Target (minor capsid protein from Enterococcus): MAVINQELFQDFLNSLGLPMEVFLNIFPEEKDYTDNADDPQDVIAFSLKTTYSVRGLEHANMRCLIRALHPKDCIDCGTQLIKALNNKTNVMIGDTQIVLFKPVDLQPVALGVDNNNNHIYQVDIKVVASTN

Starting binder: MSYFEVLAQFIEALVGMIDKGESTKEDIKDYAQNDKEWYEENGIEYDLDNVKVSKNEDYKDVKNIDDLIKYLSKNSDMDYDSIKKLIEDYEKAL

This is the structural model for those sequences.
């Protein structure tokens, strides 16, 4: 069974030239009391969830949440993400071959506004990985 | 990695996705163009006669492209001729 290294996957997503930094699983907090380093407010958070496995292939859904103060920035970022991964094939992430990426939605989907007035948008992308 | 191995993995994924309504045959051109770029960068020859089957145990009895199509047809909702056409359309788009 192929194991997708999620930190290497994060590195791959950050290599796409998107206007926002990509974080694994959860949005960073807007302020860090213990460090002078500030995490950005306008960000992507992604997660991978296997939907099914069949004949040496692992099908997963990549859910990307996009947080920004202005909804246009969410839409622009999400559109760039969809365009960058649209029907992309044969990507190596560490030792794992990604057979293909397939965006589920043609455009980012609005989810609403959080308690800090950030707009949240969603982009779902199917990921198919080889298990060897 | 041979051309046959990459094609087999790809066609398996596409057939499964079509069965579930997650992709359509119209996507083949984009998929093939992205794979073409990779094949050319890696010096992969388009040779279906070089059948070095994947490590996948389910393909242990696959010895040629005909065996692959028969196997996929038996394990999906797509018939032999439909899968054969998918492969033909993929290769035409390379």
């Amino acid at each position: 069974m192929a194991v997708i290294n999620q930190e290497l996957f994060q590195d791959f997503l950050n290599s796409l030239g998107l206007p926002m930094e990509v974080f694994l699983n959860i949005f960073p907090e807007e302020k860090d009391y213990t460090d002078n380093a500030d995490d950005p407010q306008d960000v992507i958070a992604f997660s991978l969830k296997t939907t099914y496995s069949v004949r040496g292939l692992e099908h997963a859904n990549m859910r990307c949440l996009i947080r920004a103060l202005h909804p246009k920035d969410c839409i622009d970022c999400g559109t760039q993400l969809i365009k960058a991964l649209n029907n992309k094939t044969n990507v190596m992430i560490g030792d794992t071959q990604i057979v293909l990426f397939k965006p589920v939605d043609l455009q980012p989907v609005a989810l609403g506004v959080d308690n800090n007035n950030n707009h949240i948008y969603q982009v779902d992308i199917k990921v198919v990985a080889s298990t060897n | 990695m041979s051309y046959f191995e990459v094609l087999a993995q790809f066609i398996e994924a596409l057939v499964g996705m079509i069965d579930k309504g997650e992709s359509t045959k119209e996507d083949i051109k984009d998929y093939a163009q992205n794979d073409k770029e990779w094949y050319e960068e890696n010096g992969i020859e388009y040779d279906l006669d070089n059948v070095k089957v994947s490590k996948n145990e389910d393909y242990k009895d696959v010895k040629n492209i005909d065996d692959l199509i028969k196997y996929l047809s038996k394990n999906s909702d797509m018939d032999y001729d439909s899968i054969k056409k998918l492969i033909e359309d993929y290769e035409k788009a390379l």

All structures and outcomes below were computed rather than measured, and may not reflect real binding.

## Step 1: M1->S + S23->Y

For the binder variant M1->S + S23->Y, predicted binding deteriorated sharply relative to the starting design, which remained the reference (the best design so far). Both binder residues lay in loops: M1 had rested against target Q97, and S23 had grazed target K102. The variant could not be placed reliably on the target, so its contacts offered no explanation.

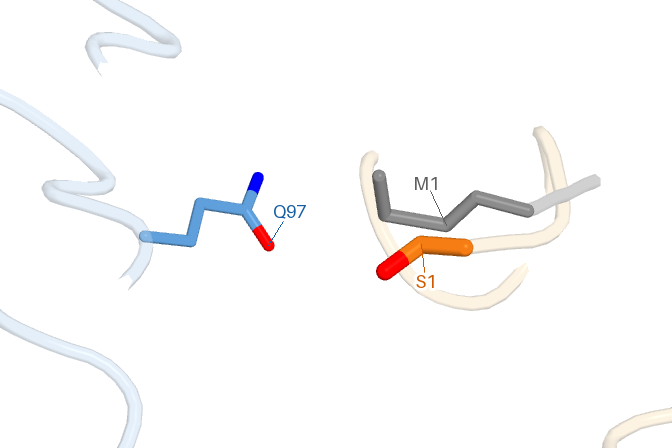
Binder M1->S near target Q97, with the old side chain gray, the new one orange and target residues blue. These views use one predicted model apiece and draw its polar contacts as dashes; the text follows the consensus of the predictions, so the two can differ.

## Step 2: E12->D + W38->S

With E12->D + W38->S, the modelled binder appeared to bind less tightly. In binder helix 1, the shorter D12 kept the salt bridge to target R55 and the contact with target L57. In helix 2, S38 formed a hydrogen bond to target N90, where tryptophan had packed. Losing the broad aromatic surface was a plausible cost, although the substitutions were not tested separately.

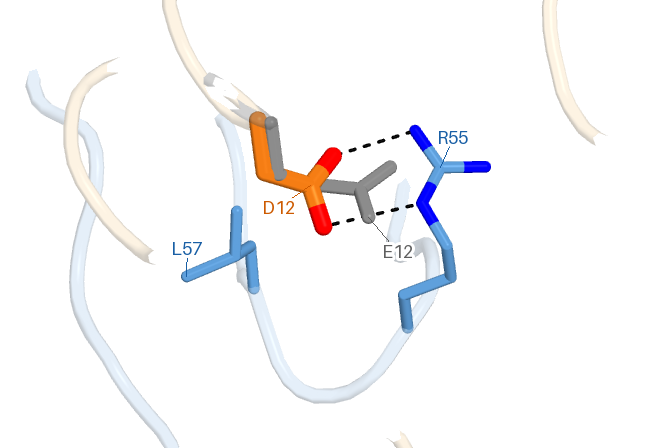
Binder E12->D beside target R55 and L57.

## Step 3: E12->R + Y71->V

Under E12->R + Y71->V, interaction with the target was predicted to be disfavoured. Reversing the charge at binder position 12 replaced the salt bridge to target R55 with a hydrogen bond to its backbone. In binder helix 3, Y71 had lain against the same arginine, whereas V71 made no lasting contact. Either change could have loosened the hold on this positively charged side chain.

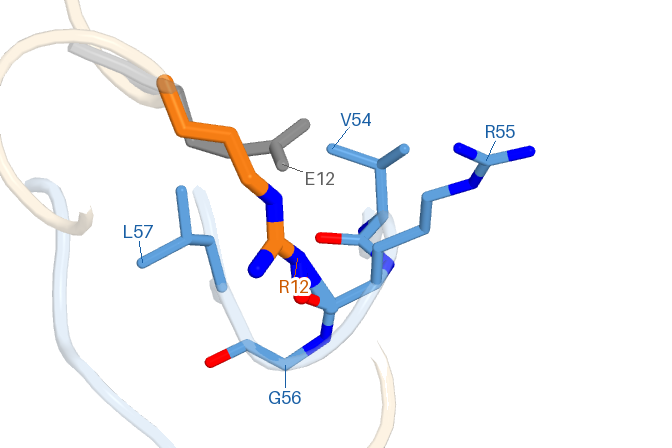
Binder E12->R with target V54, R55, G56 and L57.

## Step 4: M17->L + Y31->T

In a word, the prediction for M17->L + Y31->T was worse. Binder M17, in helix 1, had reached target L100, K102 and K126, but leucine reached only K102. In helix 2, T31 kept target N87 and T89 but also lost L100. Withdrawing both side chains from this hydrophobic residue may have left it poorly covered.

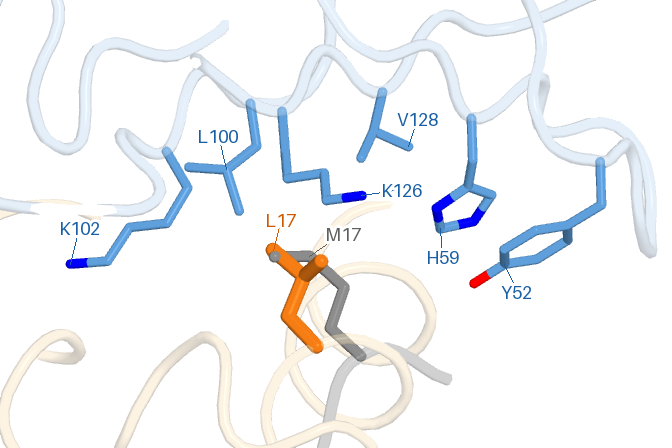
Binder M17->L among target L100, K102, K126 and V128.

## Step 5: F10->Q + E12->D

For F10->Q + E12->D, predicted binding improved, and both substitutions entered the reference. Binder F10, in helix 1, had packed against target L100. Glutamine instead lay against target T89 and hydrogen-bonded to the backbone of target V99, which a phenyl ring cannot do. Binder D12 retained its salt bridge to target R55. Elsewhere, binder E22 and S23 settled against target Y52 and K102, respectively, and binder D58 bonded to the backbone of target G56.

Since E12->D also appeared in step 2, the different outcomes probably reflected its partner substitutions.

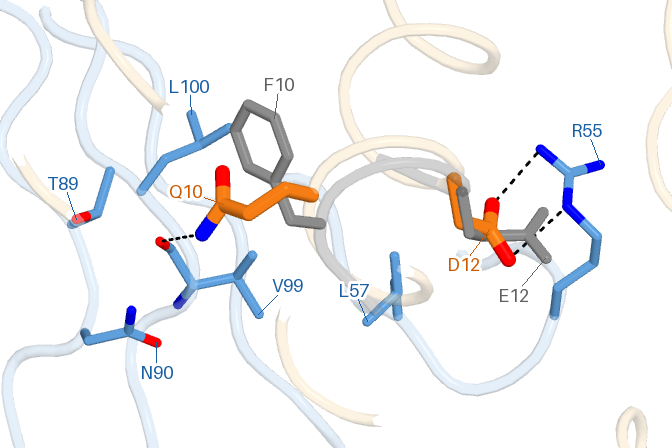
Binder F10->Q + E12->D with target R55, L57, T89, V99 and L100.

## Step 6: M1->A + Y59->L

With M1->A + Y59->L, the binder was predicted to bind far less tightly, and no dependable pose emerged. Of these binder loop residues, M1 had contacted target Q97 and Y59 had only brushed target R55. As in step 1, a large decline accompanied replacement of M1, but such modest contacts did not account for its size.

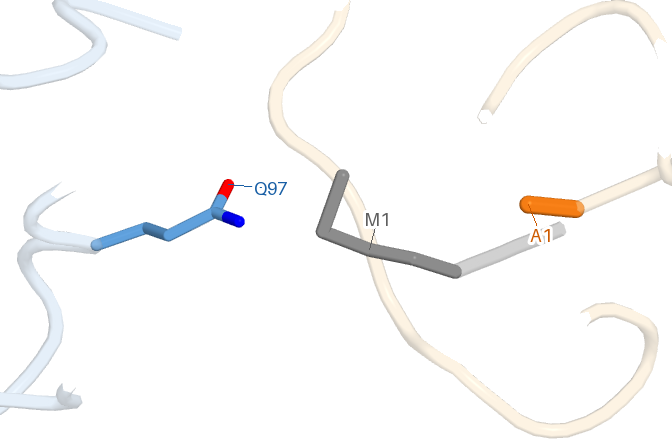
Binder M1->A near target Q97, laid onto the reference pose.

## Step 7: S23->D + N34->T

Under S23->D + N34->T, the computed interaction was disfavoured. In binder helix 2, T34 preserved the asparagine's hydrogen bond to the backbone of target N87 and its packing against target T89. Binder D23 scarcely reached target K102, which serine had contacted, so the added negative charge produced no salt bridge. Binder E22 also lost its packing against target Y52.

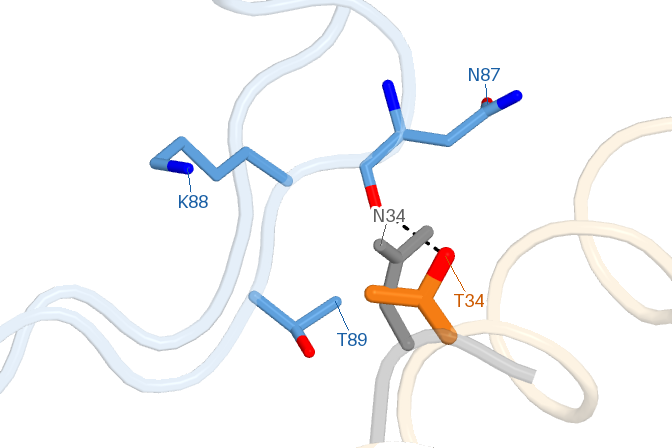
Binder N34->T beside target N87, K88 and T89.

## Step 8: D27->A + Y71->Q

Put briefly, D27->A + Y71->Q was predicted to be much worse. Alanine removed the helix 2 carboxylate that had paired with target K102, and glutamine removed the aromatic ring beside target R55. Both losses could have mattered, but the variant's placement was too uncertain to assign new contacts.

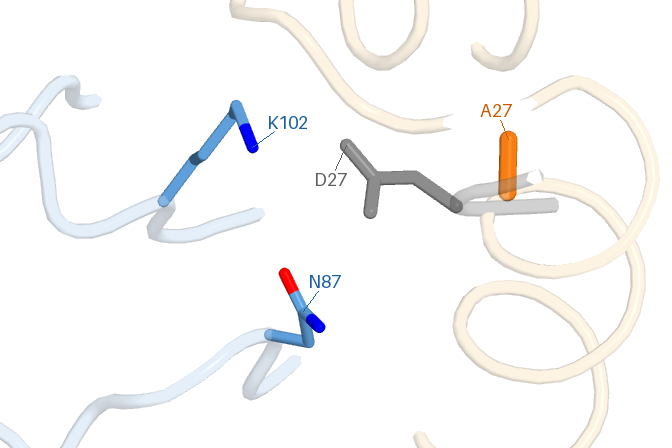
Binder D27->A near target N87 and K102, laid onto the reference pose.

## Step 9: M17->F + N34->Q

For M17->F + N34->Q, modelled binding deteriorated greatly. Binder F17 kept the methionine's contacts with target L100 and K126 and added target H59, K102 and V128. However, binder E22 lost its hydrogen bond to target Y52, possibly because the rigid ring crowded the site. The longer binder Q34 gave up target T89 and the backbone bond to target N87, touching target K88 instead.

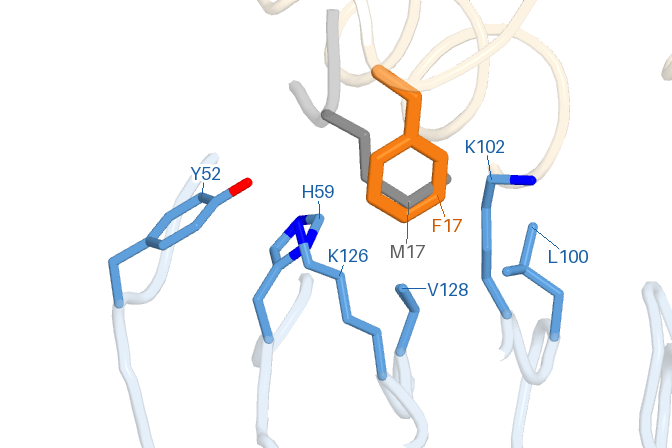
Binder M17->F among target Y52, H59, L100, K102, K126 and V128.

## Step 10: D27->V + L72->V

With D27->V + L72->V, the binder was expected to bind much less tightly and could not be positioned with confidence. Valine at binder position 27 could not form the salt bridge to target K102, while L72->V shortened a helix 3 side chain that had touched target R55. Together with step 8, this suggested that the acid at position 27 mattered, though neither step isolated it.

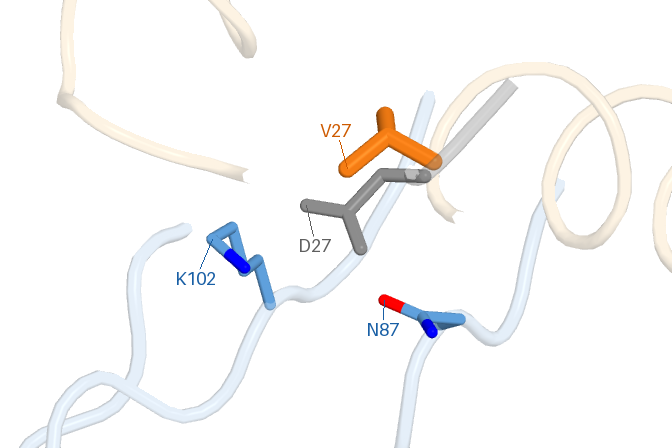
Binder D27->V near target N87 and K102, laid onto the reference pose.

## Step 11: S23->L + D30->E

Under S23->L + D30->E, the predicted interaction was strongly disfavoured. Binder L23 still contacted target K102, and E30, in helix 2, kept the aspartate's hydrogen bond to target N87. Binder E22 and N34 lost packing against target Y52 and T89, respectively, while other contacts appeared nearby. These mixed shifts did not explain so large a decline.

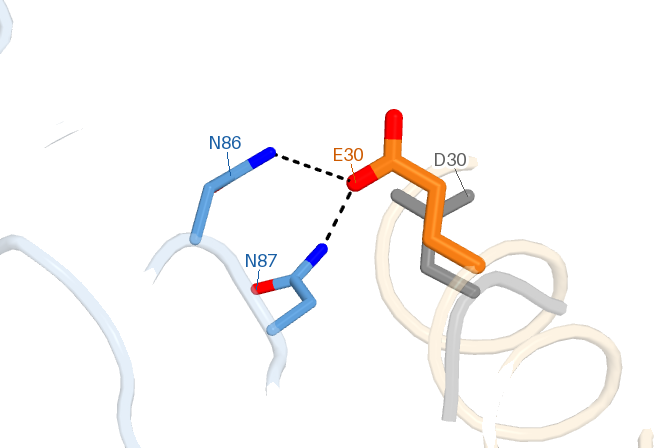
Binder D30->E beside target N86 and N87.

## Step 12: E22->D + W38->L

In short, the prediction for E22->D + W38->L was far worse. From its loop, binder E22 had formed a hydrogen bond to target Y52 and a salt bridge to target K126. Aspartate, one methylene shorter, merely touched the lysine, suggesting that the charge was useful only with sufficient reach. Binder L38 still packed against target N90, although its smaller surface may also have contributed.

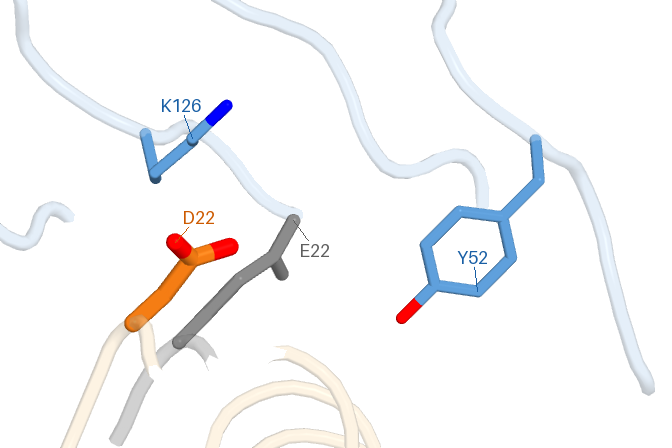
Binder E22->D with target Y52 and K126.

## Step 13: Q9->R + N75->M

For Q9->R + N75->M, predicted binding persisted essentially unchanged, and the reference was retained. In binder helix 1, R9 kept the glutamine's hydrogen bonds to target Q97 and S130 and extended to the backbone of target N132. In helix 3, M75 packed against target R55, replacing a hydrogen bond from the binder backbone. The gains and losses may have cancelled, or each may have been unimportant.

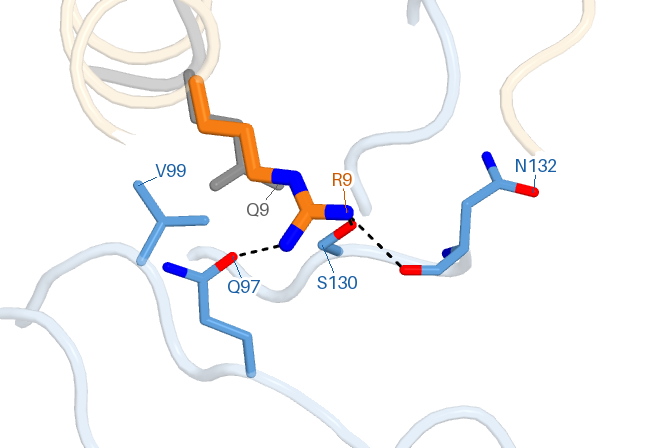
Binder Q9->R with target Q97, V99, S130 and N132.

## Step 14: D12->E + S82->T

With D12->E + S82->T, the modelled binder appeared to bind far less tightly. The restored glutamate matched the aspartate's contacts with target R55 and L57, and binder position 82, in helix 4, had no stable target contact in either form. Only the packing of binder L72 against target R55 disappeared. The result hinted at a preference for the shorter acid, but the contacts did not explain its size, and an effect of T82 could not be excluded.

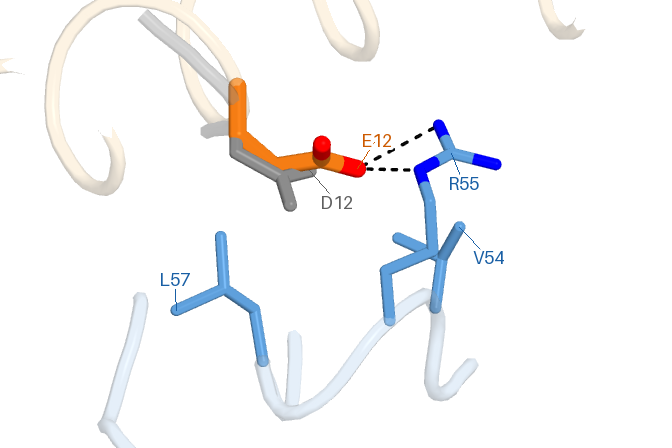
Binder D12->E beside target V54, R55 and L57.

## Step 15: K20->R + E22->D

Under K20->R + E22->D, interaction was predicted to be disfavoured. Binder K20, in helix 1, had simply rested on target Y52, whereas arginine packed against and hydrogen-bonded to both target Y52 and H59. Binder D22 again lost the bond to target Y52 and the salt bridge to target K126. The arginine's new contacts apparently did not make up for the shortened acid.

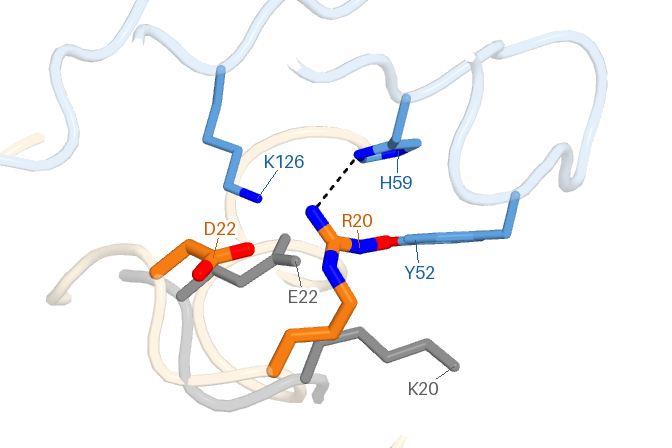
Binder K20->R + E22->D with target Y52, H59 and K126.

## Step 16: G16->Q + Y31->I

In a word, the prediction for G16->Q + Y31->I was better, and both substitutions were carried into the reference. Binder G16, in helix 1, had only skimmed target Y52 and R55. Glutamine packed against target V54, R55 and L57 and formed hydrogen bonds to target H59 and the V54 backbone. Binder I31 gave up target T89 but, unlike threonine in step 4, kept target L100 as well as N87. Binder M17 gained contacts with target K102 and V128.

Filling the space beside the glycine, with a residue better suited to a helix, was a likely source of the gain, although the contribution of I31 could not be separated.

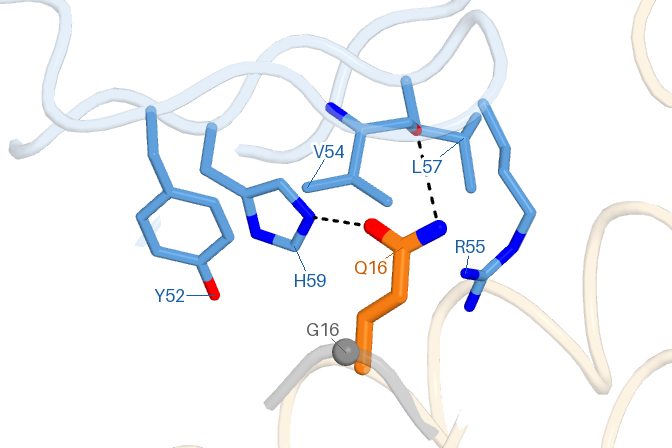
Binder G16->Q among target Y52, V54, R55, L57 and H59.

## Step 17: D12->L + D35->H

For D12->L + D35->H, computed binding deteriorated markedly. Binder L12 kept target L57 but lost target R55 and with it the salt bridge. In helix 2, D35 had hydrogen-bonded to target T89 and N90, whereas histidine bonded only to N90. Binder Q10 also lost its bond to the backbone of target V99. As in step 3, the outcome was consistent with a need for negative charge at position 12.

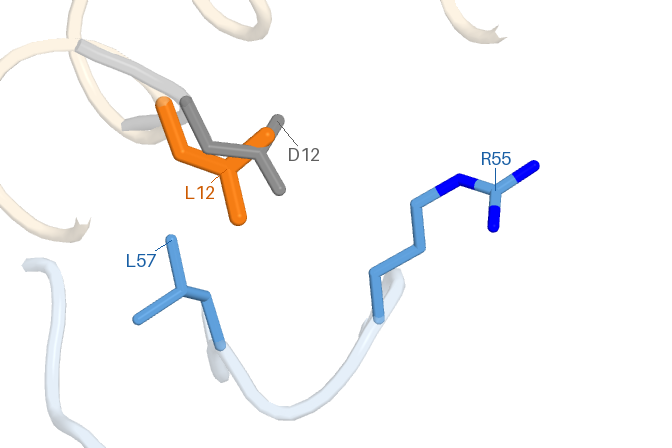
Binder D12->L beside target R55 and L57.

## Step 18: N34->E + L72->G

With N34->E + L72->G, the binder was predicted to bind much less tightly. Binder E34 lay against target K88 and T89 but, like glutamine in step 9, lost the backbone bond to target N87, suggesting that both side chains were too long. Binder L72 had made only marginal contact with target R55, and glycine made no steady contact. It may also have destabilised helix 3.

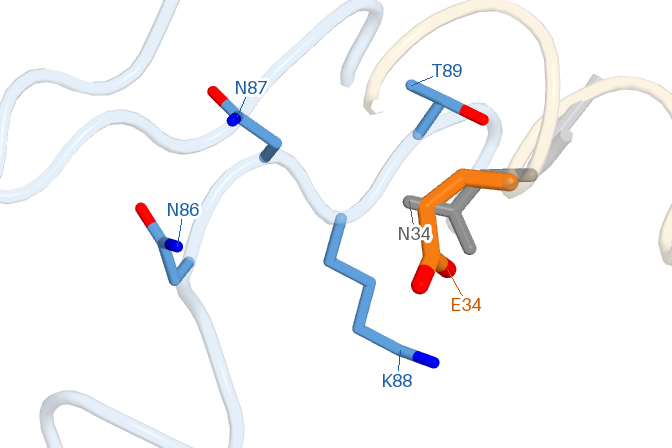
Binder N34->E with target N86, N87, K88 and T89.

## Step 19: Q9->N + K20->D

Under Q9->N + K20->D, the modelled interaction was disfavoured. The shorter binder N9 still touched target V99 but lost target L57 and the hydrogen bonds to target Q97 and S130. Arginine had preserved those bonds in step 13, so reach probably mattered. Binder D20 hydrogen-bonded to target Y52, where lysine had packed, while binder E22 lost its own bond to that tyrosine, perhaps through competition.

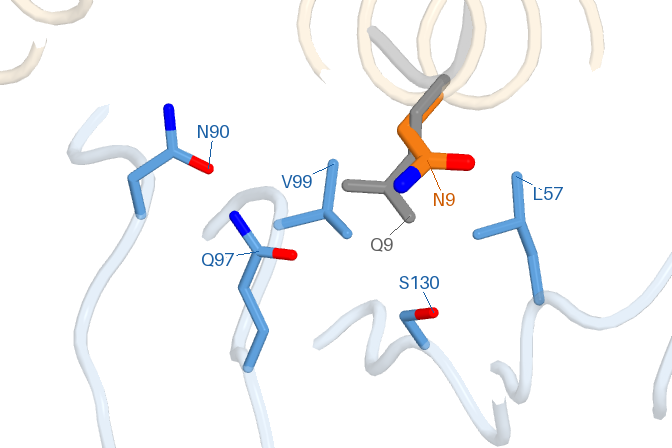
Binder Q9->N with target L57, N90, Q97, V99 and S130.

## Final design and target preferences

The best design was the reference from step 16, carrying F10->Q + E12->D + G16->Q + Y31->I. It was predicted to bind far better than the starting design, and its interface was modelled with confidence.

Final binder: MSYFEVLAQQIDALVQMIDKGESTKEDIKDIAQNDKEWYEENGIEYDLDNVKVSKNEDYKDVKNIDDLIKYLSKNSDMDYDSIKKLIEDYEKAL

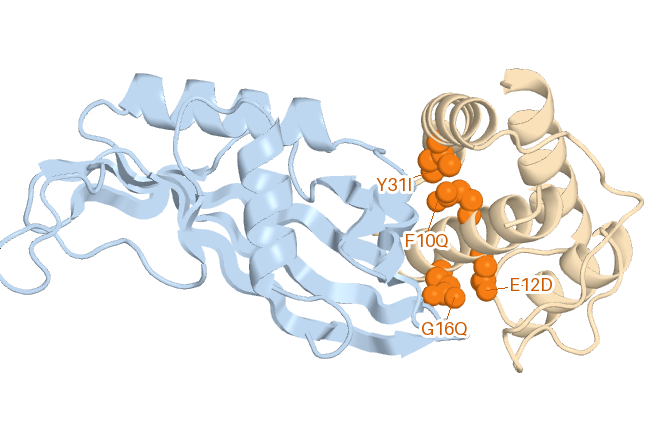
The final complex, with the target pale blue, the binder pale orange and side chains that differ from the start as orange spheres.

Binder helices 1 and 2 and the loop between them carried most of the interface. Because substitutions came in pairs, the preferences at single positions remained inferences. Along helix 1, the predictions favoured long polar side chains able to hydrogen-bond to the target's strands: glutamine at positions 10 and 16, and glutamine or possibly arginine at 9. They also favoured an acid at 12, preferably aspartate, facing target R55, and flexible methionine at 17 over target L100.

In the loop and helix 2, the predictions favoured glutamate at 22 to span target Y52 and K126, aspartate at 27 opposite target K102, and a side chain at 31, such as isoleucine, that reached target L100. Short polar binder residues D30, N34 and D35, together with the broad W38, suited the target segment from N87 to N90. Binder Y71 added aromatic packing against target R55.

The predictions went against variants that removed the acids at binder positions 12 or 27, shortened the side chains at 9 or 22, lengthened those at 30 or 34, or replaced M17, W38 or Y71. Variants lacking M1 also fared poorly, for unclear reasons. Extra contacts brought no predicted benefit in variants that also broke the hydrogen bond from binder E22 to target Y52.